How does an antibody grip a patch of nonpolar side chains that lies among charged ones? That is the problem posed by this site on coenzyme PQQ synthesis protein D (PqqD) from Desulfitobacteriaceae. Burying nonpolar surface is generally favorable, but polar groups that lose their water need new partners. No assay stands behind what follows: the structures and the binding outcomes are all predictions of a computational model.

Target sequence: MIMRNKEILLNSIVERRKDLPVTEIDGEKVMMNMDKGKYYGMDAVGSRIWNLMEEKQSVDEIVQTLLDEYEVDLLTCQQEVLEFFNMLYNEKLLNLADAR

Starting antibody Fv: VH: EVQLQQSGPELVQPGASVKISCKTSGYPRLYNEMHWVKQSHGKSLEWIGGISPVTGKASYKQSFKDKATLTVDKSSSTAYMELNSLTSEDSAVYYCATSAKPYWGQGTLVTVSA VL: DILLTQSPAILSVSPGERVSFSCRASQSVDDYLHWFQQRINGSPRLLIEYASTLASGIPSRFSGSGSGTDFTLTINSVESEDIADYYCQQDNSEPYTFGSGTKLEIK

Here is the predicted structure of the unmutated complex.
Amino acid sequence: MIMRNKEILLNSIVERRKDLPVTEIDGEKVMMNMDKGKYYGMDAVGSRIWNLMEEKQSVDEIVQTLLDEYEVDLLTCQQEVLEFFNMLYNEKLLNLADAR
Amino acid sequence: EVQLQQSGPELVQPGASVKISCKTSGYPRLYNEMHWVKQSHGKSLEWIGGISPVTGKASYKQSFKDKATLTVDKSSSTAYMELNSLTSEDSAVYYCATSAKPYWGQGTLVTVSA
Amino acid sequence: DILLTQSPAILSVSPGERVSFSCRASQSVDDYLHWFQQRINGSPRLLIEYASTLASGIPSRFSGSGSGTDFTLTINSVESEDIADYYCQQDNSEPYTFGSGTKLEIK
């Protein structure tokens, strides 16, 4: 059994998993973790972050994109984005992408 | 921040039903099932079941399948648990909680009078 | 159903002592084992998720270890505010289950 001892940092490279079933219900993205048999939903901001991971990029780059799109200060944005990514990672909805 | 606000305490007679509400405020970025948990006085926590606010589909611990009914009203961001055919064994504090990064409601005391 | 056995039922320690809580699962739960604190008259509060990940806002004196069937929660220097009941919980498989709890008392 592998212990979860990694966390996602601002310089982490992230890319969405392409093997998860994803759909939309009432404008919010819905995905299922087949291993746990659980459904997850994302609000509008979470859905936007998921779409930004279409191509791998750093968490910092995603933060910068969100700062340009939303009225939010840097520290709040960083904290919320890191929290969201760590939740995805802990729920096995995200794997860390390898460095280039 | 996400907050879960439950309905107030209930004092009910045996054989009655009670419906407990759990209203979500705030904007979780990632969310999944709402769970319900029973805690009898001085005892551990017992999972009752969970319901997806996305699909409305519920699952139950076998011992609660004929006791509890879970529903959601997505438009009001409120989950409900109805307990039927109450007995003194149903007297407990009942919590709602999210699965991921669990946020917990404050608990609803249900007391079934003798 | 997966039984979670917590031991001991009561821990009585002095402030500043290191204390460990044991949780043993009747079958493997991988790392889907979480630790909660419940103060008197309070709701459960997540301390450790996925066996070893410290939850947001939780002091670094708390830590978790283990995988599979044997899990440990540790407070490396107990403070008076740590008086509470502590529960382990698994969500590896339904029905989700909690341990019987360990009460921490401060002398």
């Amino acid at each position: 059994m592998i212990m979860r001892n990694k966390e996602i940092l601002l310089n982490s490279i992230v890319e969405r998993r392409k093997d998860l079933p994803v759909t939309e219900i009432d404008g919010e993205k819905v995905m299922m973790n087949m291993d746990k048999g659980k459904y997850y939903g994302m609000d509008a901001v979470g859905s936007r972050i998921w779409n930004l991971m279409e191509e791998k990029q750093s968490v910092d780059e995603i933060v910068q994109t969100l700062l340009d799109e939303y009225e939010v200060d840097l520290l709040t944005c960083q904290q919320e984005v890191l929290e969201f990514f760590n939740m995805l990672y802990n729920e096995k909805l995200l794997n860390l992408a390898d460095a280039r | 921040e996400v907050q879960l606000q439950q309905s107030g305490p209930e004092l009910v007679q045996p054989g009655a039903s009670v419906k407990i509400s759990c209203k979500t405020s705030g904007y979780p970025r990632l969310y999944n099932e709402m769970h319900w948990v029973k805690q009898s006085h001085g005892k551990s926590l017992e999972w009752i079941g969970g319901i997806s606010p996305v699909t409305g589909k519920a699952s139950y611990k076998q011992s609660f399948k004929d006791k509890a009914t879970l529903t959601v009203d997505k438009s009001s961001s409120t989950a409900y648990m109805e307990l039927n055919s109450l007995t003194s064994e149903d007297s407990a504090v009942y919590y709602c909680a999210t699965s991921a990064k669990p946020y917990w409601g404050q608990g609803t005391l249900v007391t079934v009078s003798a | 159903d997966i039984l979670l056995t917590q031991s001991p039922a009561i821990l009585s320690v002095s402030p500043g002592e290191r204390v460990s809580f044991s949780c043993r699962a009747s079958q493997s739960v991988d790392d889907y084992l979480h630790w909660f604190q419940q103060r008197i008259n309070g709701s459960p509060r997540l301390l450790i998720e996925y066996a070893s990940t410290l939850a947001s806002g939780i002091p670094s004196r708390f830590s978790g270890s283990g995988s599979g069937t044997d899990f440990t929660l540790t407070i490396n220097s107990v403070e008076s505010e740590d008086i509470a009941d502590y529960y382990c919980q698994q969500d590896n498989s339904e029905p989700y289950t909690f341990g019987s709890g360990t009460k921490l008392e401060i002398k």

HC and LC mark the binder's heavy and light chains, and numbering is sequential along each chain. At the start, HC Arg29, Leu30, Tyr31 and Asn32 in CDR-H1 lie along target residues Tyr40 to Asp43 and reach the helix bearing Phe84. CDR-H2 meets target Val30 and Tyr39, CDR-H3 rests against that same helix, and the LC adds mostly polar contacts.

## Trial 1: HC position 32

The replacement HC Asn32→Trp has a negative predicted effect. Asparagine rests against target Tyr40, whereas tryptophan settles on target Met87. HC Leu30 loses its own contact with Met87, and LC Glu49 loses a hydrogen bond to target Asn90. In this setting, the large ring may be competing with a neighbor for the same surface. The starting design remains the baseline.

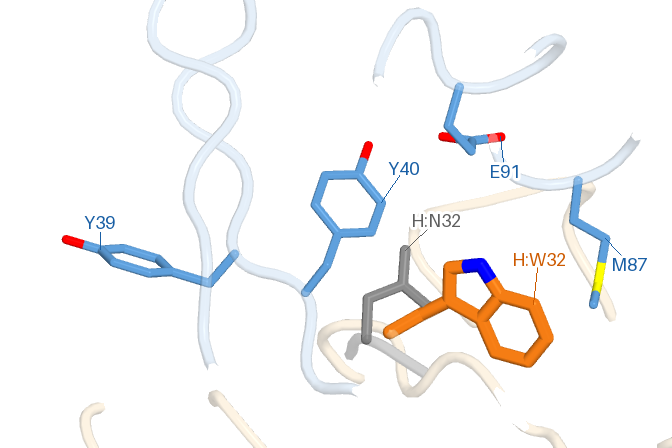
HC Asn32→Trp, with the old side chain in gray, the new one in orange, and target Tyr39, Tyr40, Met87 and Glu91 in blue. Throughout, dashed lines are the polar contacts of just the one model drawn; a bond that most other predictions lack is treated as absent in the text.

## Trial 2: HC position 27

For HC Tyr27→Lys, in CDR-H1, the predicted effect is positive. Tyrosine only grazes target Asp43. Lysine lies against that residue and forms a salt bridge with target Glu28, while HC Arg29 gains contact with target Gly46. A flexible, positively charged side chain appears well suited to these neighboring acids. Lys27 enters the baseline.

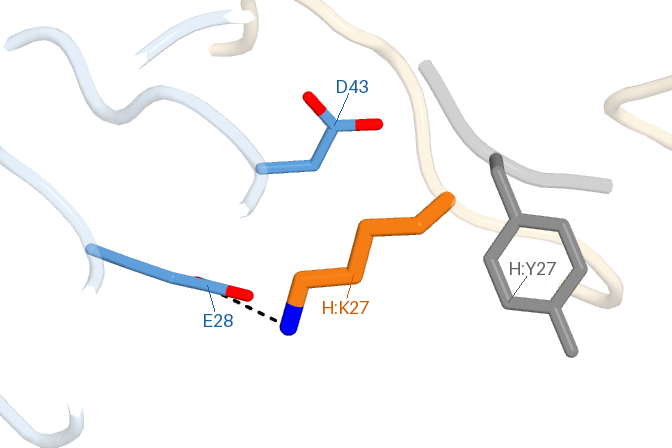
HC Tyr27→Lys beside target Glu28 and Asp43.

## Trial 3: HC position 27

Reversing the charge with HC Lys27→Glu gives a negative predicted effect. The salt bridge to target Glu28 disappears, and the new carboxylate sits close to target Asp43. A hydrogen bond gained between HC Tyr103 and target Glu83 does not compensate. Since lysine outperforms both a neutral ring and an acid, charge is the likely explanation. The baseline keeps lysine.

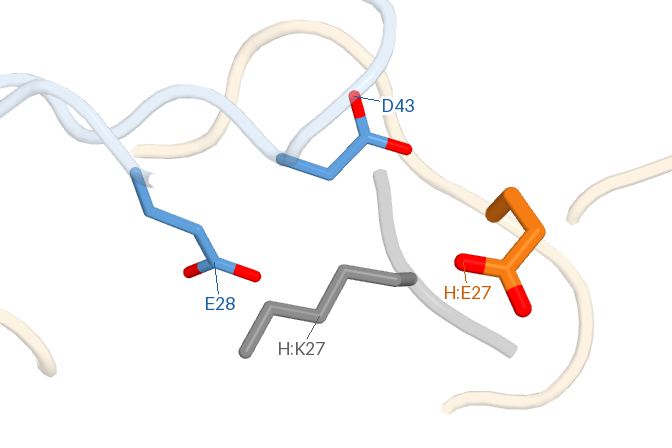
HC Lys27→Glu with target Glu28 and Asp43.

## Trial 4: HC position 31

HC Tyr31→Met is negative in its predicted effect. Tyrosine hydrogen-bonds to target Glu28 and covers target Gly41 and Met42. Methionine retains only the backbone hydrogen bond with Gly41. The main chain thus stays paired with the target's strand, which suggests that the cost comes from the lost side-chain contacts. Tyrosine stays.

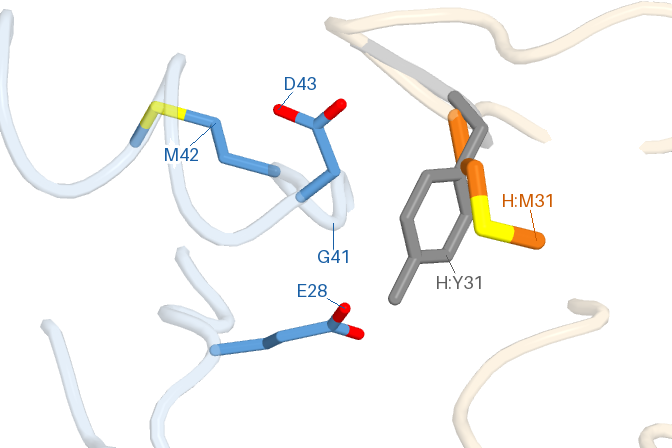
HC Tyr31→Met near target Glu28, Gly41, Met42 and Asp43.

## Trial 5: LC position 32

With LC Tyr32→His, in CDR-L1, the predicted effect is negative. In the current baseline, this tyrosine merely brushes target Lys36 and Lys92, and histidine brushes Lys36 alone. Elsewhere, HC Val54 loses contact with target Tyr39, and HC Lys101 with target Met87. The small local change does not explain the result, although the distant losses may contribute. The baseline is unchanged.

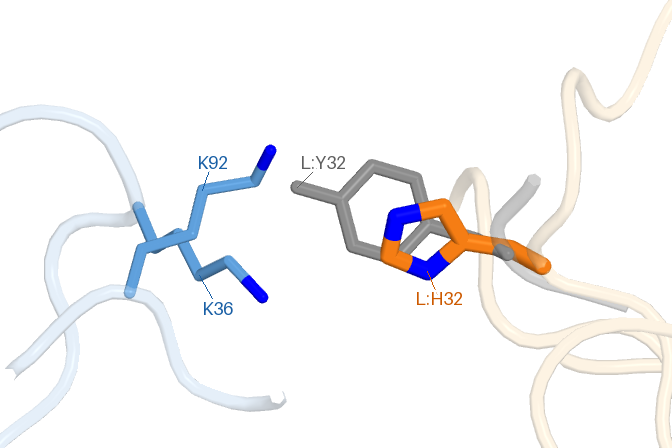
LC Tyr32→His with target Lys36 and Lys92.

## Trial 6: HC position 28

The predicted effect of HC Pro28→His is negative. Either residue makes only glancing contact with target Asp43, so look at the neighbors. HC Lys27 loses its salt bridge to target Glu28 and its contact with Asp43, and HC Arg29 parts from target Gly46. A new salt bridge from LC Asp31 to target Arg4 is not enough to offset the change. Proline restricts the backbone and may hold the adjacent side chains in position. It remains in the baseline.

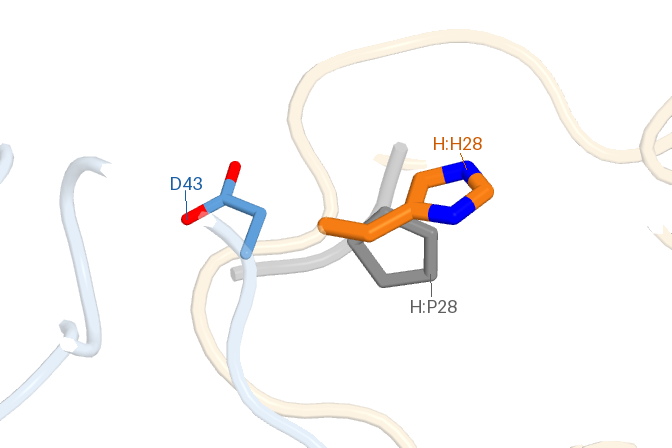
HC Pro28→His next to target Asp43.

## Trial 7: HC position 54

HC Val54→Ile, in CDR-H2, brings a positive predicted effect. Valine touches target Val30 and Tyr39; isoleucine keeps both contacts and also reaches target Tyr40. Both side chains are nonpolar and branched at the beta carbon, so the extra carbon probably improves the fit without disturbing existing packing. The baseline now carries HC Lys27 and Ile54.

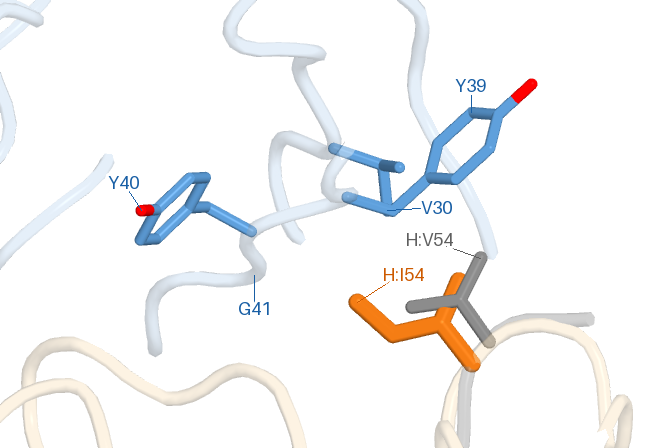
HC Val54→Ile among target Val30, Tyr39, Tyr40 and Gly41.

## Trial 8: LC position 32

For LC Tyr32→Asp, the predicted effect is roughly neutral. In this baseline, tyrosine lies against target Lys36 and hydrogen-bonds to target Lys92, while aspartate finds no lasting partner. Those tyrosine contacts therefore seem dispensable, and nearby lysines do not guarantee an acid a salt bridge. The local contacts leave unexplained why aspartate is tolerated when histidine, on the earlier baseline, is not. The replacement is not carried forward.

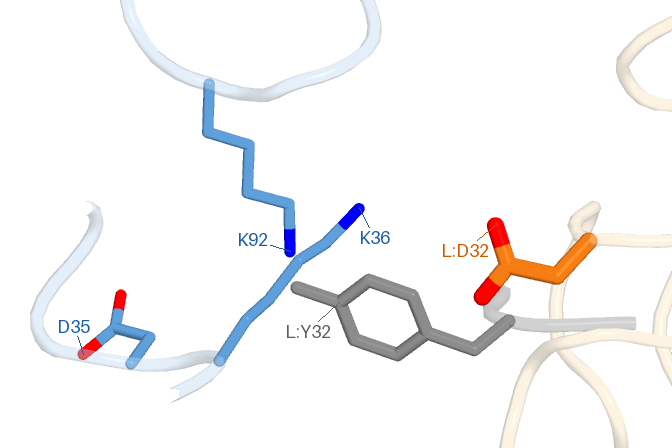
LC Tyr32→Asp with target Asp35, Lys36 and Lys92.

## Trial 9: HC position 101

In CDR-H3, HC Lys101→Ala has a negative predicted effect. Lysine forms a salt bridge with target Glu83 and leans on target Met87; alanine scarcely reaches the latter. The LC contacts also shift: there are gains, including a salt bridge from LC Asp31 to target Lys92, but LC Glu49 comes near the like-charged target Glu91. The lost pairing with Glu83 is a plausible main cost. Lysine is retained.

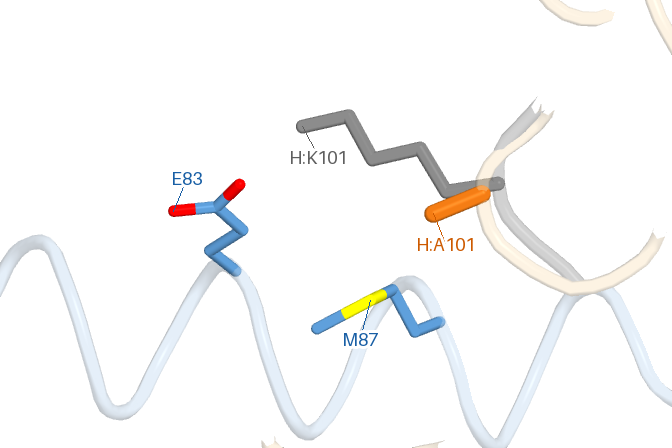
HC Lys101→Ala opposite target Glu83 and Met87.

## Trial 10: HC position 31

When the replacement is HC Tyr31→His, the predicted effect is negative. Histidine preserves the packing against target Gly41 and Met42 and the backbone pairing with Gly41, even adding a hydrogen bond to that residue's main chain. Like methionine, however, it lacks tyrosine's hydrogen bond to target Glu28. Tyrosine's larger ring and far-reaching hydroxyl may supply what neither alternative can. The baseline stands.

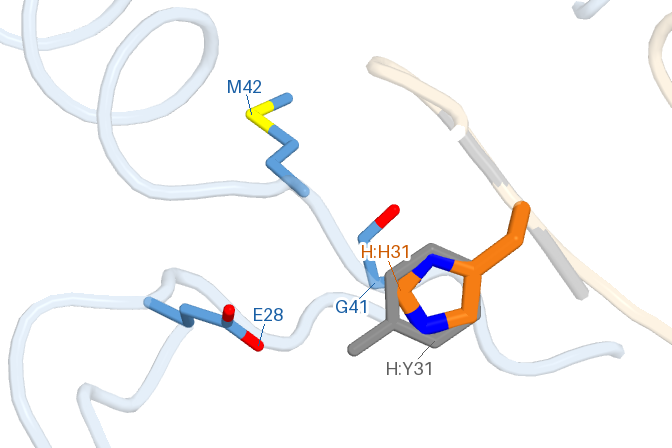
HC Tyr31→His alongside target Glu28, Gly41 and Met42.

## Trial 11: HC position 54

HC Ile54→Pro produces a strongly negative predicted effect. Proline keeps the contact with target Val30 but gives up target Tyr39 and Tyr40, and HC Arg29 loses packing against target Asp43 and Gly46. This fits the idea that reaching the aromatic residues matters. Proline may also distort the loop, which could help account for the size of the setback. Isoleucine stays.

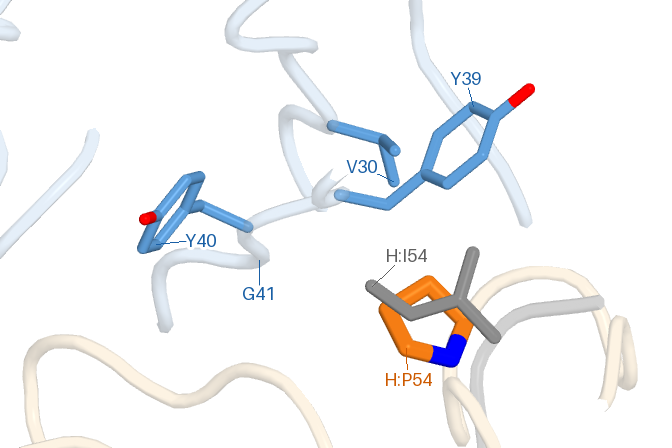
HC Ile54→Pro with target Val30, Tyr39, Tyr40 and Gly41.

## Trial 12: HC position 32

HC Asn32→Trp is tried on the current baseline, and its predicted effect is positive. This time tryptophan preserves asparagine's contact with target Tyr40 and extends to target Glu91, while HC Leu30 keeps target Met87. HC Lys27 gains packing against target Glu28, and LC Thr53 a hydrogen bond to target Glu7. The design improves although HC Lys101 leaves Met87 and LC Tyr50 and Tyr96 lose hydrogen bonds to target Glu91 and Lys38, respectively.

Compare trial 1: the ring seems useful when it adds surface without displacing Leu30. The two backgrounds differ by both HC Lys27 and Ile54, so neither alone can be credited with the reversal. Trp32 joins them in the baseline.

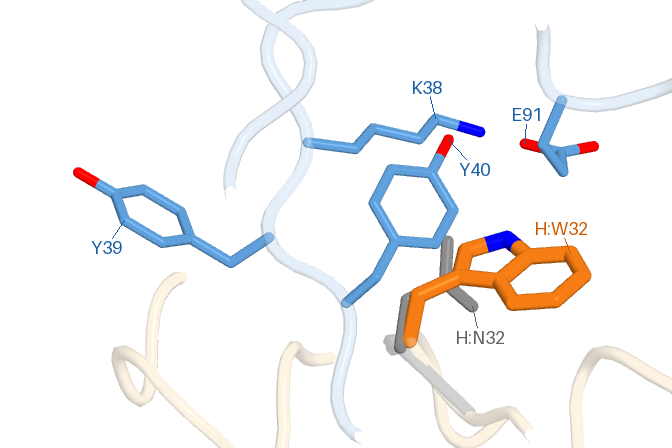
HC Asn32→Trp near target Lys38, Tyr39, Tyr40 and Glu91.

## Trial 13: HC position 30

The predicted effect of HC Leu30→Lys is strongly negative. Leucine nestles among target Tyr40, Met42, Phe84, Met87, Leu88 and Leu93. The lysine variant cannot be placed reliably on the target, so its contacts are unknown. The likely difficulty is the cost of stripping water from a charge in a nonpolar pocket. The baseline keeps leucine.

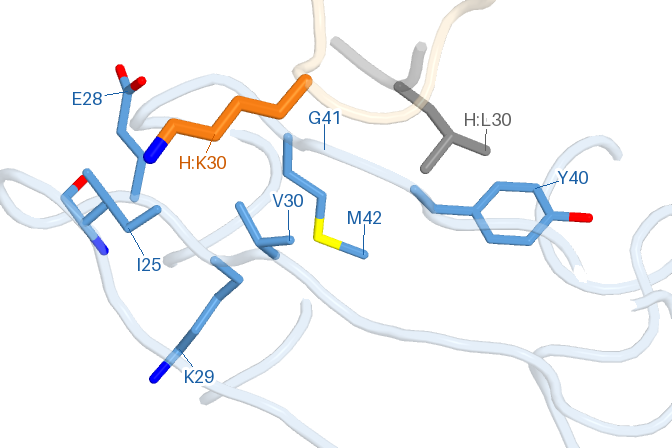
HC Leu30→Lys laid onto the earlier design's pose, with target Ile25, Glu28, Val30, Tyr40 and Met42 among the residues drawn.

## Trial 14: HC position 29

HC Arg29→Asp has a large negative predicted effect. Arginine forms salt bridges with target Asp43 and Glu80, pairs its backbone with Asp43, and lies along target Val45, Gly46 and Phe84. With aspartate, the modelled complex is too uncertain to interpret. A short acid would presumably sacrifice the packing and face repulsion from both target carboxylates. Arginine remains.

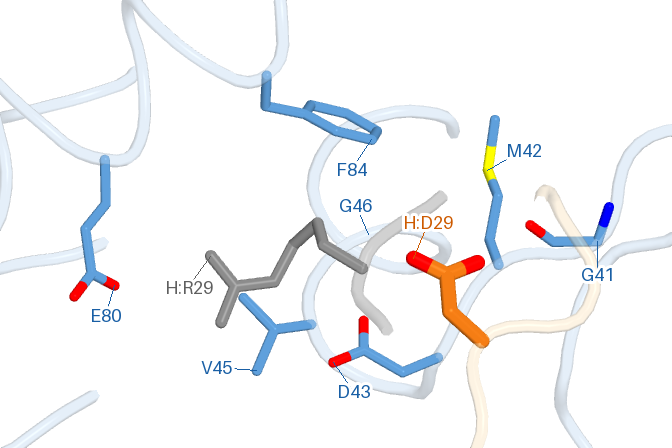
HC Arg29→Asp superimposed on the earlier design's pose, near target Asp43, Val45, Gly46, Glu80 and Phe84.

## Trial 15: LC position 96

LC Tyr96→Glu, in CDR-L3, is about neutral in its predicted effect. Tyrosine by now only skims target Lys38, and glutamate makes no persistent contact. The salt bridge from HC Glu33 to Lys38 and the hydrogen bond from LC Thr53 to target Glu7 also disappear, suggesting that neither is essential. The baseline keeps tyrosine.

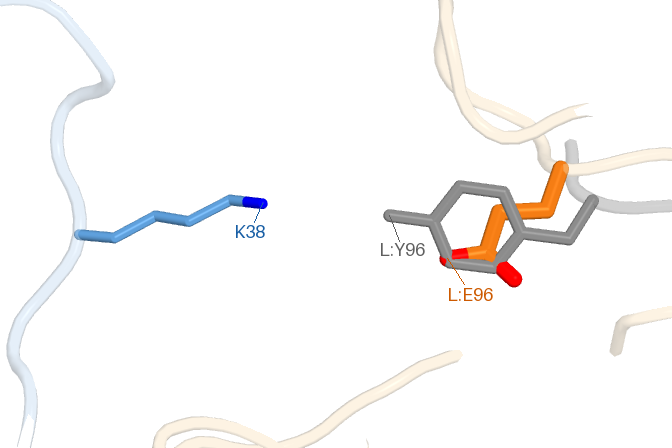
LC Tyr96→Glu beside target Lys38.

## The resulting design

The best design is that of trial 12, combining HC Tyr27→Lys, Val54→Ile and Asn32→Trp. Its predicted binding is far better than that of the start, and its interface is modelled with confidence.

Final sequence: VH: EVQLQQSGPELVQPGASVKISCKTSGKPRLYWEMHWVKQSHGKSLEWIGGISPITGKASYKQSFKDKATLTVDKSSSTAYMELNSLTSEDSAVYYCATSAKPYWGQGTLVTVSA VL: DILLTQSPAILSVSPGERVSFSCRASQSVDDYLHWFQQRINGSPRLLIEYASTLASGIPSRFSGSGSGTDFTLTINSVESEDIADYYCQQDNSEPYTFGSGTKLEIK

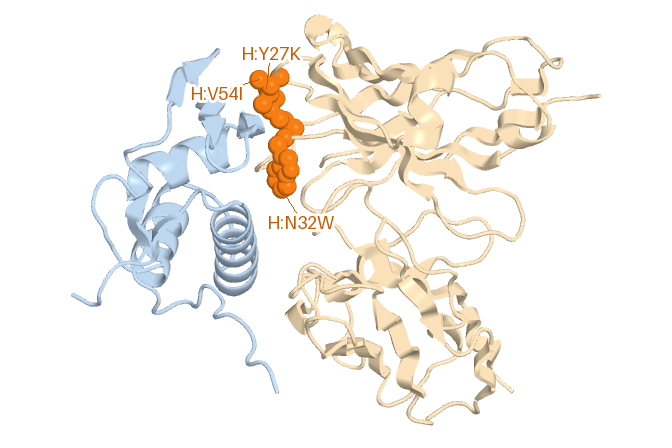
The whole final complex, with the target in pale blue, the binder in pale orange, and the side chains that differ from the start as orange spheres.

## What this target wants

The predictions favor an interface centered on CDR-H1, with nonpolar HC Leu30 in the hydrophobic pocket and long, positively charged HC Arg29 bridging to target Asp43 and Glu80. They also favor lysine at HC 27 and 101, facing target Glu28 and Glu83, and isoleucine at HC 54, spanning target Val30, Tyr39 and Tyr40. HC Pro28 appears to support the loop. Tyrosine is preferred at HC 31, although its hydrogen bond to Glu28 is absent from the final model and may not be the whole reason. Tryptophan at HC 32 helps in the background where it lies on Tyr40 and leaves target Met87 to Leu30.

The predictions disfavor a charge in the Leu30 pocket, acids at HC 27 or 29, proline at HC 54, and trimming HC Lys101 to alanine. The LC replacements tried offer no gain. Above all, the favored binder keeps its nonpolar side chains on the target's nonpolar surface and meets the surrounding acids with positive charge.